The target is a protein annotated as the regulatory protein RecX, from an unclassified member of the Queuovirinae. The sequence used here may represent a single domain of it.

Target sequence: MFKTSRDSILYFANQPAGYIAVRKFLKEDVQSALDKMERQGFIKKEYENLSEICYKATRHGKAEFITLQIKRRLALGWDVSKLEAELSLLSTDRIK

The binder is a nanobody (VHH) of 112 residues, numbered sequentially along the chain rather than by an antibody convention.

Starting sequence: EVQLVESGGGLVQAGGSLRLSCVASGIDISSNSMAWYRQPPGNERDWVATIIRKVKFYADSVKGRFTVSRDNAKNTLYLQMNSLEPEDTATYYCWDSDNDIWGQGTLVTVSS

Folding the sequences together gives this model.
């Protein structure tokens, strides 16, 4: 048995064609982790059919993943200006 | 010792306002992803708001009414709550997402 990490869920949900598909009734601990992350606003159910539930990252989840990438690059002394620009484009405070 | 300490909760009438504070000690929160959560009586902890650098995110139920902010000089996270409703009644928690550290919570009770 293994645990689904928050970072792994964020990673897969934020790929360009990415979503997380979970077979219904397969593993309680995986579904519990996904439910928690949905309540935390990181992912949202995209669709559900008879066999699976599919999730995609929210704008909040995308921002969290970009922040993880920024921290990794800063630890290496690498430029983060592109990632910071991406992060600021996700702001909901500006217009809506 | 590393801690997050919430304060500013209390009893307020519907339509009122409160400002919650979360003071961090033993850890610098200025560049961390910081969030507010709330736990209504008898319910699970729900996400309220997050601030990452200057970017802010809100749960749909609080958009336009609540504002998250941060004072880096005071190492303090804030939640300004306006137009409070009885369903906002909950214990409010501060969370440092980067370090997975929670505060003890501050109770907000909104009466009609």
């Amino acid at each position: 048995m293994f645990k689904t990490s928050r970072d792994s869920i964020l990673y897969f949900a934020n790929q360009p064609a990415g979503y997380i598909a979970v077979r219904k009734f397969l593993k309680e601990d995986v579904q519990s982790a996904l439910d928690k992350m949905e309540r935390q606003g990181f992912i949202k159910k995209e669709y559900e059919n008879l066999s699976e539930i599919c999730y995609k990252a929210t704008r909040h989840g995308k921002a969290e993943f970009i922040t993880l990438q920024i921290k990794r690059r800063l630890a290496l002394g690498w430029d983060v200006s592109k990632l910071e620009a991406e992060l600021s484009l996700l702001s909901t405070d500006r217009i809506k | 010792e590393v801690q997050l300490v919430e304060s500013g909760g209390g009893l307020v009438q519907a339509g009122g306002s409160l400002r919650l504070s979360c003071v961090a000690s033993g850890i610098d929160i200025s560049s961390n992803s910081m969030a507010w959560y709330r736990q209504p009586p008898g319910n699970e902890r729900d996400w309220v708001a997050t601030i990452i650098r200057k970017v802010k995110f809100y749960a749909d139920s609080v958009k336009g009414r609540f504002t998250v902010s941060r004072d880096n000089a005071k190492n303090t996270l804030y939640l300004q709550m306006n137009s409070l409703e009885p369903e906002d009644t909950a214990t409010y928690y501060c969370w440092d997402s980067d370090n997975d550290i929670w505060g003890q919570g501050t109770l907000v009770t909104v009466s009609s």

The site on the target is mostly helical. It takes in the stretch from Arg39 to Lys44, a helix running through Arg59, His60, Ala63, Glu64 and Thr67, and another bearing Glu84, Leu87, Leu90, Ser91 and Arg94. All structures and outcomes described here are computational predictions, and none comes from an assay.

In the starting model, the binder's framework residues Tyr37, Glu44 and Trp47 gather around target Arg39 to Gly41. Its second complementarity-determining region (CDR2) lies across the two helices, while Ser33 in CDR1 hydrogen-bonds to target Glu64 and Asp98 in CDR3 pairs with target Lys71. Each variant is built from and compared with the incumbent, the best design up to that point. All mutations are in the binder.

## Variant 1: positions 31 and 57

If p.Ser31Gln and p.Phe57Asn are introduced, the predicted verdict for binding is impairment. Ser31, in CDR1, has no stable contact with the target, whereas Phe57, in CDR2, rests against target Arg59, His60 and Ala63. The variant cannot be placed on the target with confidence. Exchanging a broad ring for a small polar amide plausibly removes useful packing, although the two mutations cannot be judged separately. The starting design remains the incumbent.

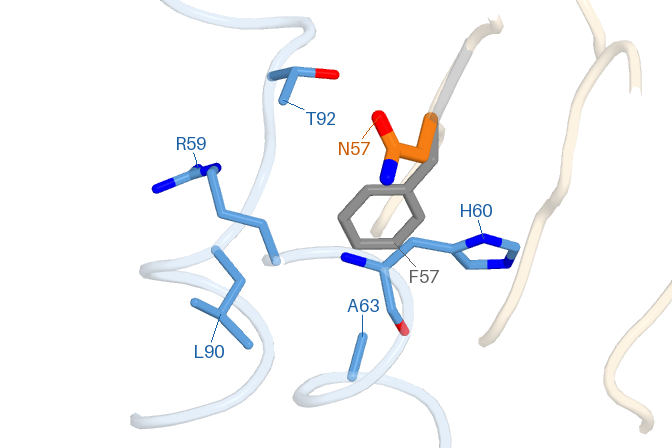
The p.Phe57Asn mutation laid onto the earlier pose near target Arg59, His60 and Ala63, with the old side chain gray, the new one orange and target residues blue. The close-ups each come from a single predicted structure, whose polar contacts are dashed; the text counts only contacts that most of the models share.

## Variant 2: positions 55 and 56

Scoring p.Val55Leu with p.Lys56Thr suggests better binding to the target. In CDR2, Leu55 lies against target Leu87 and Ser91, as valine does. Lys56 only grazes target Thr92 and Asp93, and Thr56 only grazes Arg94. Leucine's longer reach may fill the surface more snugly, or threonine may avoid placing a positive charge near Arg94, but the contacts do not settle which matters. Both mutations are carried forward.

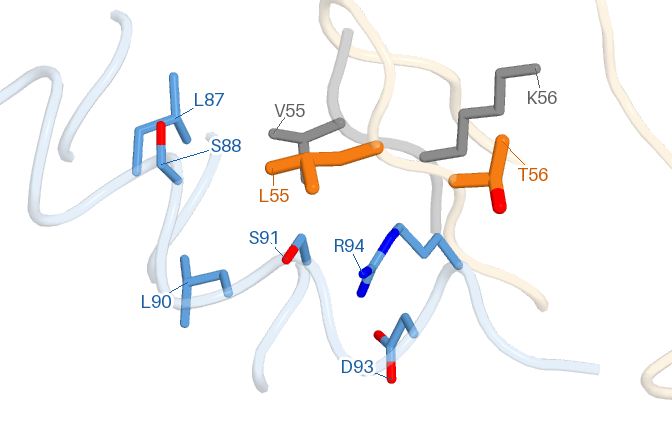
The p.Val55Leu and p.Lys56Thr mutations beside target Leu87, Ser91, Asp93 and Arg94.

## Variant 3: position 57

Looking at p.Phe57Leu, the computed binding verdict is unfavorable. Leucine gives up the ring's contacts with target Arg59, His60 and Ala63, settling against Leu90 as the pose shifts. Binder Tyr37 gains a hydrogen bond to the backbone of target Gln40, and binder Trp95 meets target Phe42.

Against these gains, binder Glu44 loses its salt bridge to target Arg39, binder Trp47 leaves target Gln40 and Gly41, and binder Lys63 approaches the like charge of target Arg59. Hydrophobicity alone thus seems insufficient at position 57, where a flat ring may help hold the whole binder in register. The incumbent stands.

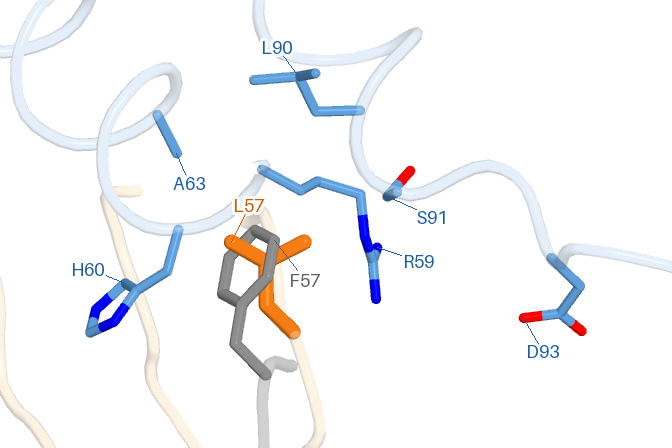
The p.Phe57Leu mutation among target Arg59, His60, Ala63 and Leu90.

## Variant 4: position 97

The model output for p.Ser97Lys is improved binding to the target. Serine at this CDR3 position makes only glancing contact with target Arg6 and Glu64, whereas lysine is long enough to form a salt bridge with Glu64. That glutamate loses its hydrogen bond from binder Ser33 and its packing with binder Ile52, but the new charge pair apparently more than compensates. This variant becomes the incumbent.

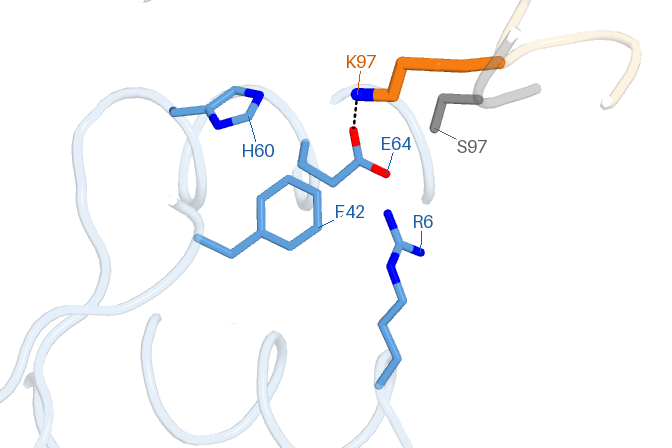
The p.Ser97Lys mutation with target Arg6, Phe42, His60 and Glu64.

## Variant 5: positions 54, 55 and 98

The combination of p.Lys54Arg, p.Leu55Ile and p.Asp98Asn is likely a setback for predicted binding. Neither lysine nor arginine at CDR2 position 54 engages the target consistently. Ile55 keeps the contacts that Leu55 now makes with target Leu87 and Leu90, and adds Ser91. In CDR3, position 98 only brushes target Lys71 before and after.

These contacts do not explain the decline. Removing a negative charge near Lys71 could contribute, as could the different branching of isoleucine. None of the three mutations is kept.

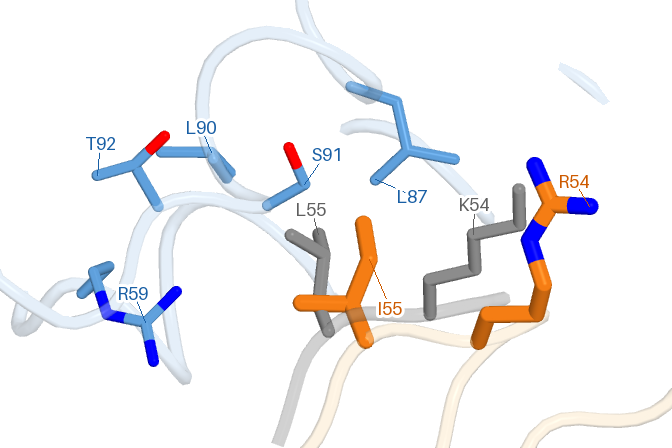
The p.Leu55Ile and p.Lys54Arg mutations near target Leu87, Leu90 and Ser91.

## Variant 6: position 55

If p.Leu55Arg is introduced, binding is expected to be severely impaired. Leucine's contacts with target Leu87 and Leu90 disappear, and the binder adopts a different pose, in which Arg55 lies against target Leu74 and forms a salt bridge with Glu84. The original nonpolar patch probably accommodates a charged group poorly. A new salt bridge is no assurance of progress when it comes with a rearranged interface, and Leu55 stays.

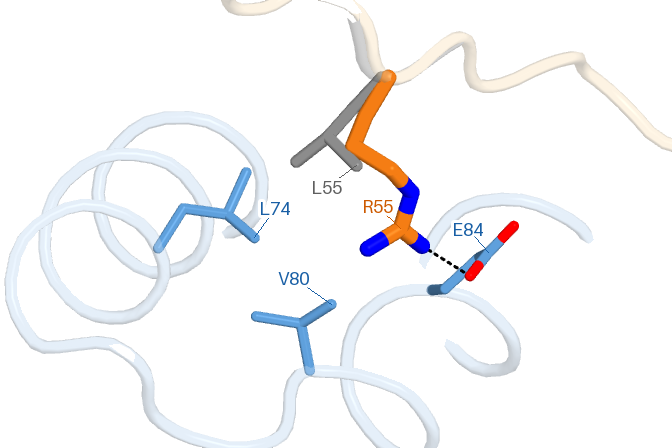
The p.Leu55Arg mutation near target Leu74, Val80 and Glu84, with the old binder laid onto the new pose.

## Variant 7: position 33

Scoring p.Ser33Trp suggests essentially unchanged binding to the target. Ser33 has no lasting target contact in the incumbent, while tryptophan spreads across target His60, Ala63, Glu64 and Thr67. Binder Trp47 also gains a backbone-to-backbone hydrogen bond with target Arg39. However, binder Ile52 loses contact with target Thr67, so the large ring may partly be taking over surface that was already covered. The incumbent is retained.

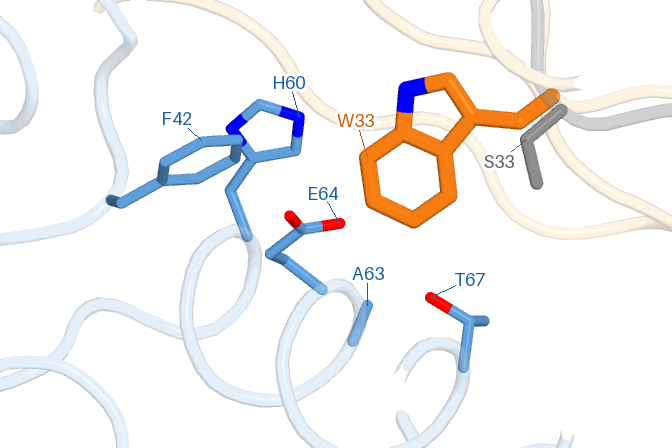
The p.Ser33Trp mutation alongside target His60, Ala63, Glu64 and Thr67.

## Variant 8: positions 52 and 53

Looking at p.Ile52Tyr with p.Arg53Tyr, the modelled binding verdict is strongly unfavorable. In CDR2, Ile52 sits against target Ala63 and Thr67, whereas Tyr52 meets Thr67 and Ile70. Arg53 forms a salt bridge with target Glu84 and leans on Leu87, and Tyr53 replaces neither interaction.

The pose shifts, bringing binder Phe57 onto target Leu87 and letting binder Tyr37 hydrogen-bond to the backbone of target Gln40. Binder Asp46 loses a salt bridge with target Arg39, binder Trp47 leaves target Gln40 and Gly41, and binder Lys63 nears the positive target Arg59. Added bulk and lost charge pairing could both be responsible. Neither mutation is kept.

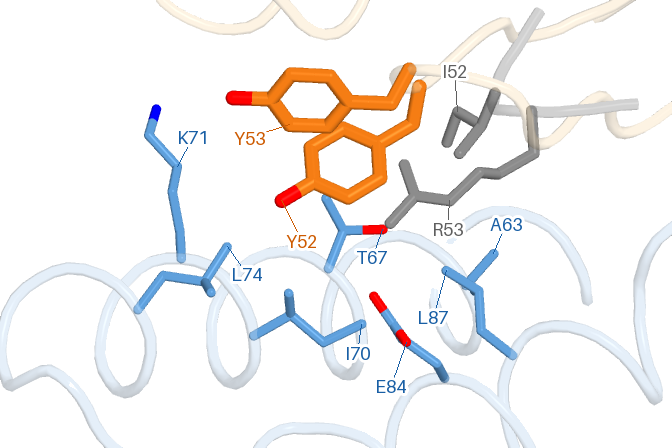
The p.Ile52Tyr and p.Arg53Tyr mutations near target Ala63, Thr67, Ile70, Glu84 and Leu87.

## Variant 9: positions 33, 54 and 100

The model output for p.Ser33Trp, p.Lys54Gly and p.Asp100Asn together is improved binding to the target. Trp33 again covers target His60, Ala63, Glu64 and Thr67, where serine has no firm contact. Positions 54 in CDR2 and 100 in CDR3 have no consistent target partner before or after. The pose shifts, separating binder Ile52 from target Thr67 and binder Arg53 from target Leu87.

Since the tryptophan alone makes little predicted difference, one or both of its companions appear to help indirectly. Glycine, for example, may let CDR2 relax around the ring. All three mutations pass into the new incumbent.

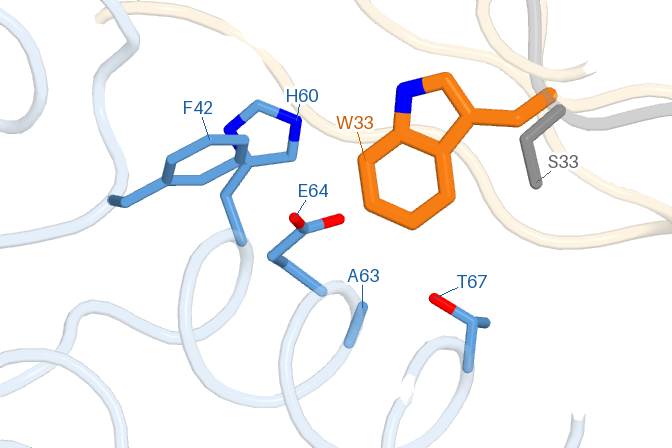
The p.Ser33Trp mutation in this variant, with target Phe42, His60, Ala63, Glu64 and Thr67.

## Variant 10: positions 55, 57 and 97

Combining p.Leu55Ile, p.Phe57Arg and p.Lys97Gln is likely a major setback for computed binding, and no reliable pose emerges. In the incumbent, Leu55 rests on target Leu87 and Ser91, Phe57 on target Arg59, His60 and Ala63, and Lys97 pairs with target Glu64. Arginine at 57 would put a positive charge beside target Arg59, and glutamine at 97 cannot form a salt bridge. Either could be costly, and the variant is discarded.

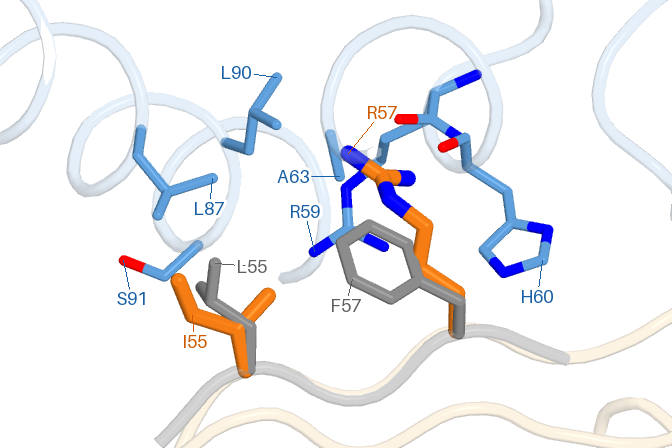
The p.Phe57Arg and p.Leu55Ile mutations laid onto the earlier pose near target Arg59, His60, Leu87 and Ser91.

## Variant 11: position 57

If p.Phe57Trp is introduced, the predicted verdict for binding is severe impairment. Phenylalanine's fit against target Arg59, His60 and Ala63 gives way to a complex whose arrangement is uncertain. Tryptophan preserves aromatic character but is considerably larger, suggesting that this part of the target is selective for size and shape. Phe57 is retained.

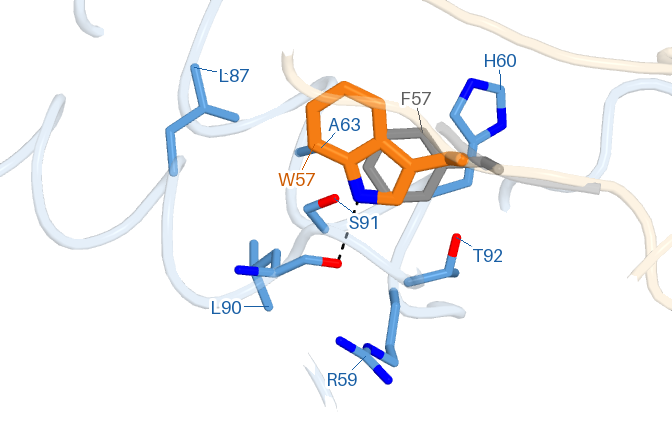
The p.Phe57Trp mutation near target Arg59, His60, Ala63 and Leu90.

## Variant 12: position 33

Scoring p.Trp33Val suggests much poorer binding to the target. Where tryptophan spans target His60, Ala63, Glu64 and Thr67, valine scarcely reaches Glu64 and Thr67. Binder Ile52 picks up target Ala63 and Glu64, and binder Arg53 returns to target Leu87, without making up the loss.

Trp33 therefore stays. Although it is roughly neutral when introduced alone, the surrounding interface now seems to depend on its broad surface. The worth of a side chain can change with its sequence background.

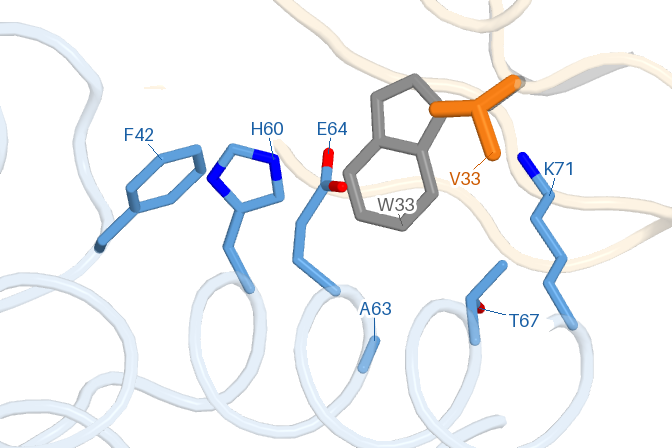
The p.Trp33Val mutation beside target His60, Ala63, Glu64 and Thr67.

## Variant 13: positions 50, 53 and 57

Looking at p.Thr50Lys, p.Arg53Leu and p.Phe57Tyr, the computed binding verdict is strongly unfavorable. The incumbent's Thr50, in CDR2, both hydrogen-bonds to and lies against target His60, Arg53 pairs with target Glu84, and Phe57 covers target Arg59, His60 and Ala63. The variant has no dependable pose. Lysine may crowd the histidine, leucine cannot keep the salt bridge, and tyrosine adds a hydroxyl that needs room, so no single cause stands out. The incumbent is unchanged.

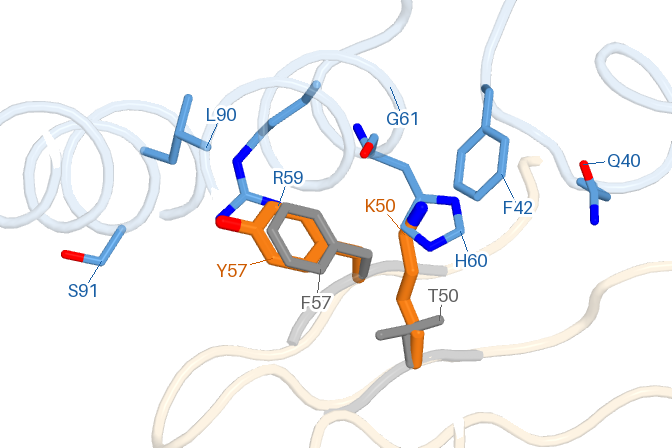
The p.Phe57Tyr and p.Thr50Lys mutations laid onto the earlier pose near target Phe42, Arg59 and His60.

## Variant 14: positions 53, 54 and 57

The model output for p.Arg53Pro, p.Gly54Ser and p.Phe57Glu is greatly impaired binding to the target. Proline loses the salt bridge to target Glu84. Ser54, unlike glycine, touches target Leu87 and Ser88 and makes a backbone hydrogen bond to Ser91. Glu57 stays against target Arg59 and His60 and forms a salt bridge with Arg59, but misses Ala63.

Target Leu87 also gains binder Ile52 as a neighbor while losing binder Leu55. The new interactions apparently fail to repay those surrendered, and all three mutations are dropped.

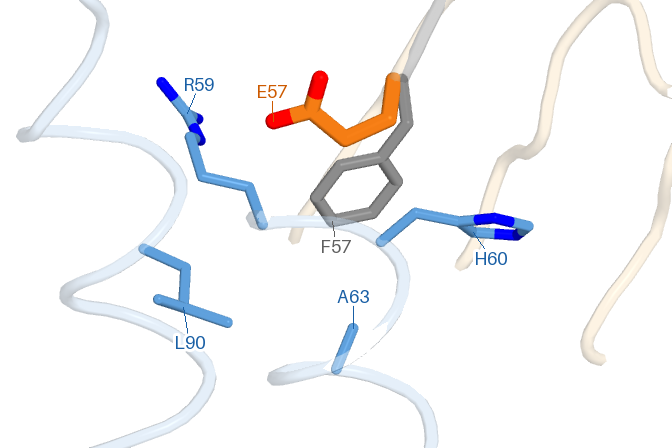
The p.Phe57Glu mutation in this variant, with target Arg59, His60, Ala63 and Leu90.

## Variant 15: position 57

On its own, p.Phe57Glu is likely a major setback for predicted binding. Glutamate again touches target Arg59 and His60 and pairs with the arginine, while phenylalanine's contact with Ala63 is lost and binder Leu55 leaves target Leu87. This mutation is thus sufficient for a large decline without the other two in variant 14. An exposed salt bridge competes with water and probably offers less here than a well-seated ring. The incumbent stands.

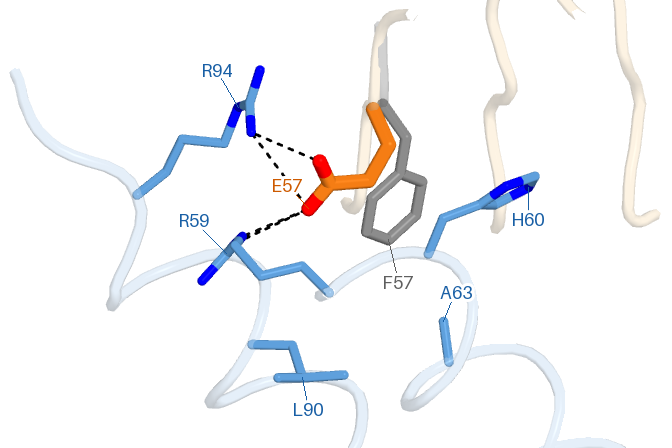
The p.Phe57Glu mutation alone, near target Arg59, His60, Ala63 and Arg94.

## Variant 16: positions 55 and 57

If p.Leu55Phe and p.Phe57Tyr are introduced, binding is expected to be severely impaired. Leu55 normally meets target Leu87 and Ser91, and Phe57 meets target Arg59, His60 and Ala63, but the variant finds no well-defined placement. Enlarging both side chains may overfill the space between CDR2 and the helices. Neither mutation is tested alone, and neither is kept.

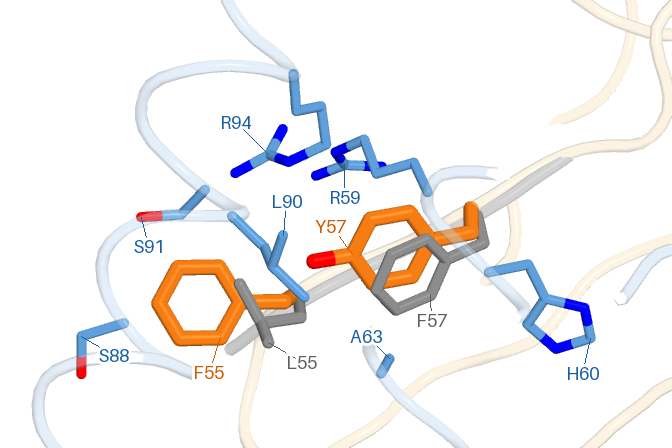
The p.Phe57Tyr and p.Leu55Phe mutations laid onto the earlier pose near target Arg59, His60, Leu90 and Ser91.

## Variant 17: positions 50 and 57

Scoring p.Thr50Ile with p.Phe57Leu suggests much poorer binding to the target, with no trustworthy pose. Both original residues contact target His60, and Phe57 also reaches Arg59 and Ala63. Isoleucine lacks threonine's hydrogen-bonding hydroxyl, and leucine at 57 is already unfavorable by itself in an earlier background. Disturbing two partners of the same histidine may compound the damage. The incumbent is retained.

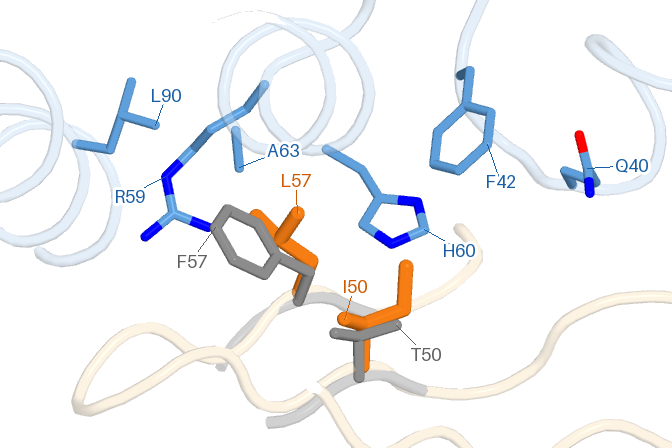
The p.Phe57Leu and p.Thr50Ile mutations laid onto the earlier pose near target Arg59, His60 and Ala63.

## Variant 18: positions 33 and 50

Looking at p.Trp33Tyr with p.Thr50Tyr, the modelled binding verdict is strongly unfavorable. In the incumbent, Trp33 covers target His60, Ala63, Glu64 and Thr67, while Thr50 hydrogen-bonds to His60. The variant's position on the target is unresolved. Tyrosine offers less surface than tryptophan and demands far more space than threonine, so either mutation could spoil the fit. Both are discarded.

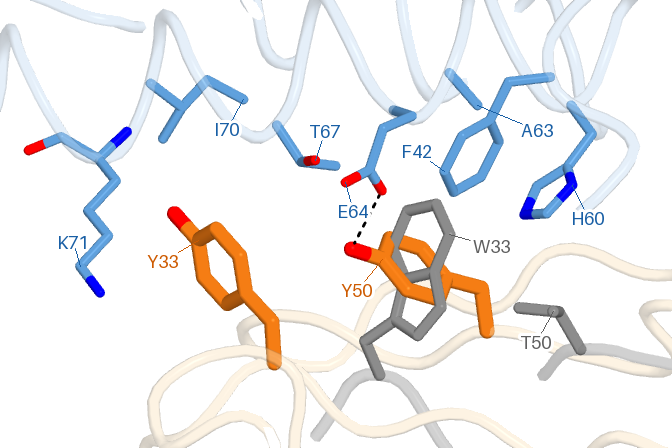
The p.Trp33Tyr and p.Thr50Tyr mutations near target Phe42, His60, Ala63, Glu64 and Thr67.

## Variant 19: positions 50 and 55

The model output for p.Thr50Val with p.Leu55Gly is greatly impaired binding to the target, again without a credible pose. Valine resembles threonine in shape but cannot reproduce its side-chain hydrogen bond to target His60. Glycine removes the side chain that lies against target Leu87 and Ser91. Either loss could matter, and the incumbent stays in place.

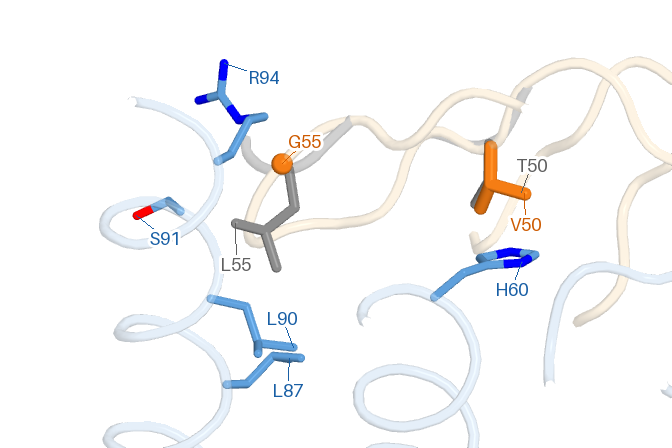
The p.Leu55Gly and p.Thr50Val mutations laid onto the earlier pose near target His60, Leu87 and Ser91.

## The resulting design

The best design is variant 9, which carries p.Ser33Trp, p.Lys54Gly, p.Val55Leu, p.Lys56Thr, p.Ser97Lys and p.Asp100Asn. Its predicted binding is far better than that of the starting design, and its interface is modelled with confidence.

Final sequence: EVQLVESGGGLVQAGGSLRLSCVASGIDISSNWMAWYRQPPGNERDWVATIIRGLTFYADSVKGRFTVSRDNAKNTLYLQMNSLEPEDTATYYCWDKDNNIWGQGTLVTVSS

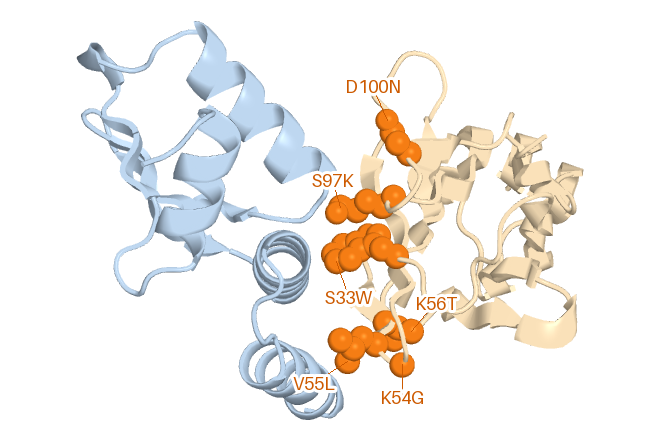
The whole final complex, with the target pale blue, the binder pale orange and side chains that differ from the start shown as orange spheres.

## What the target asks of a binder

The predictions favor close packing around target His60 and Ala63. Binder position 57 is best served by phenylalanine, which also covers target Arg59 and outperforms leucine, tryptophan and glutamate in direct comparisons. Position 33 favors the broad ring of tryptophan, at least alongside Gly54 and Asn100. Binder Thr50 supplies a compact hydrogen-bonding partner for target His60, although the evidence for it comes only from combined mutations.

Around this center, the models favor lysine at binder position 97 to pair with target Glu64, and a medium-sized nonpolar side chain such as leucine at 55 against target Leu87 and Ser91. The best design also pairs binder Arg53 with target Glu84 and has a backbone hydrogen bond from binder Thr56 to target Arg59. In its framework, Glu44 rests on target Arg39, Trp47 lies along target Arg39 to Gly41 and His60, and Asp60 forms a salt bridge with target Lys44.

The predictions argue against changing the ring at binder position 57, shrinking Trp33 to valine, or adding bulk at several CDR2 positions at once. They particularly disfavor trading the packing at 55 or 57 for a charged side chain, even when that side chain finds a salt bridge.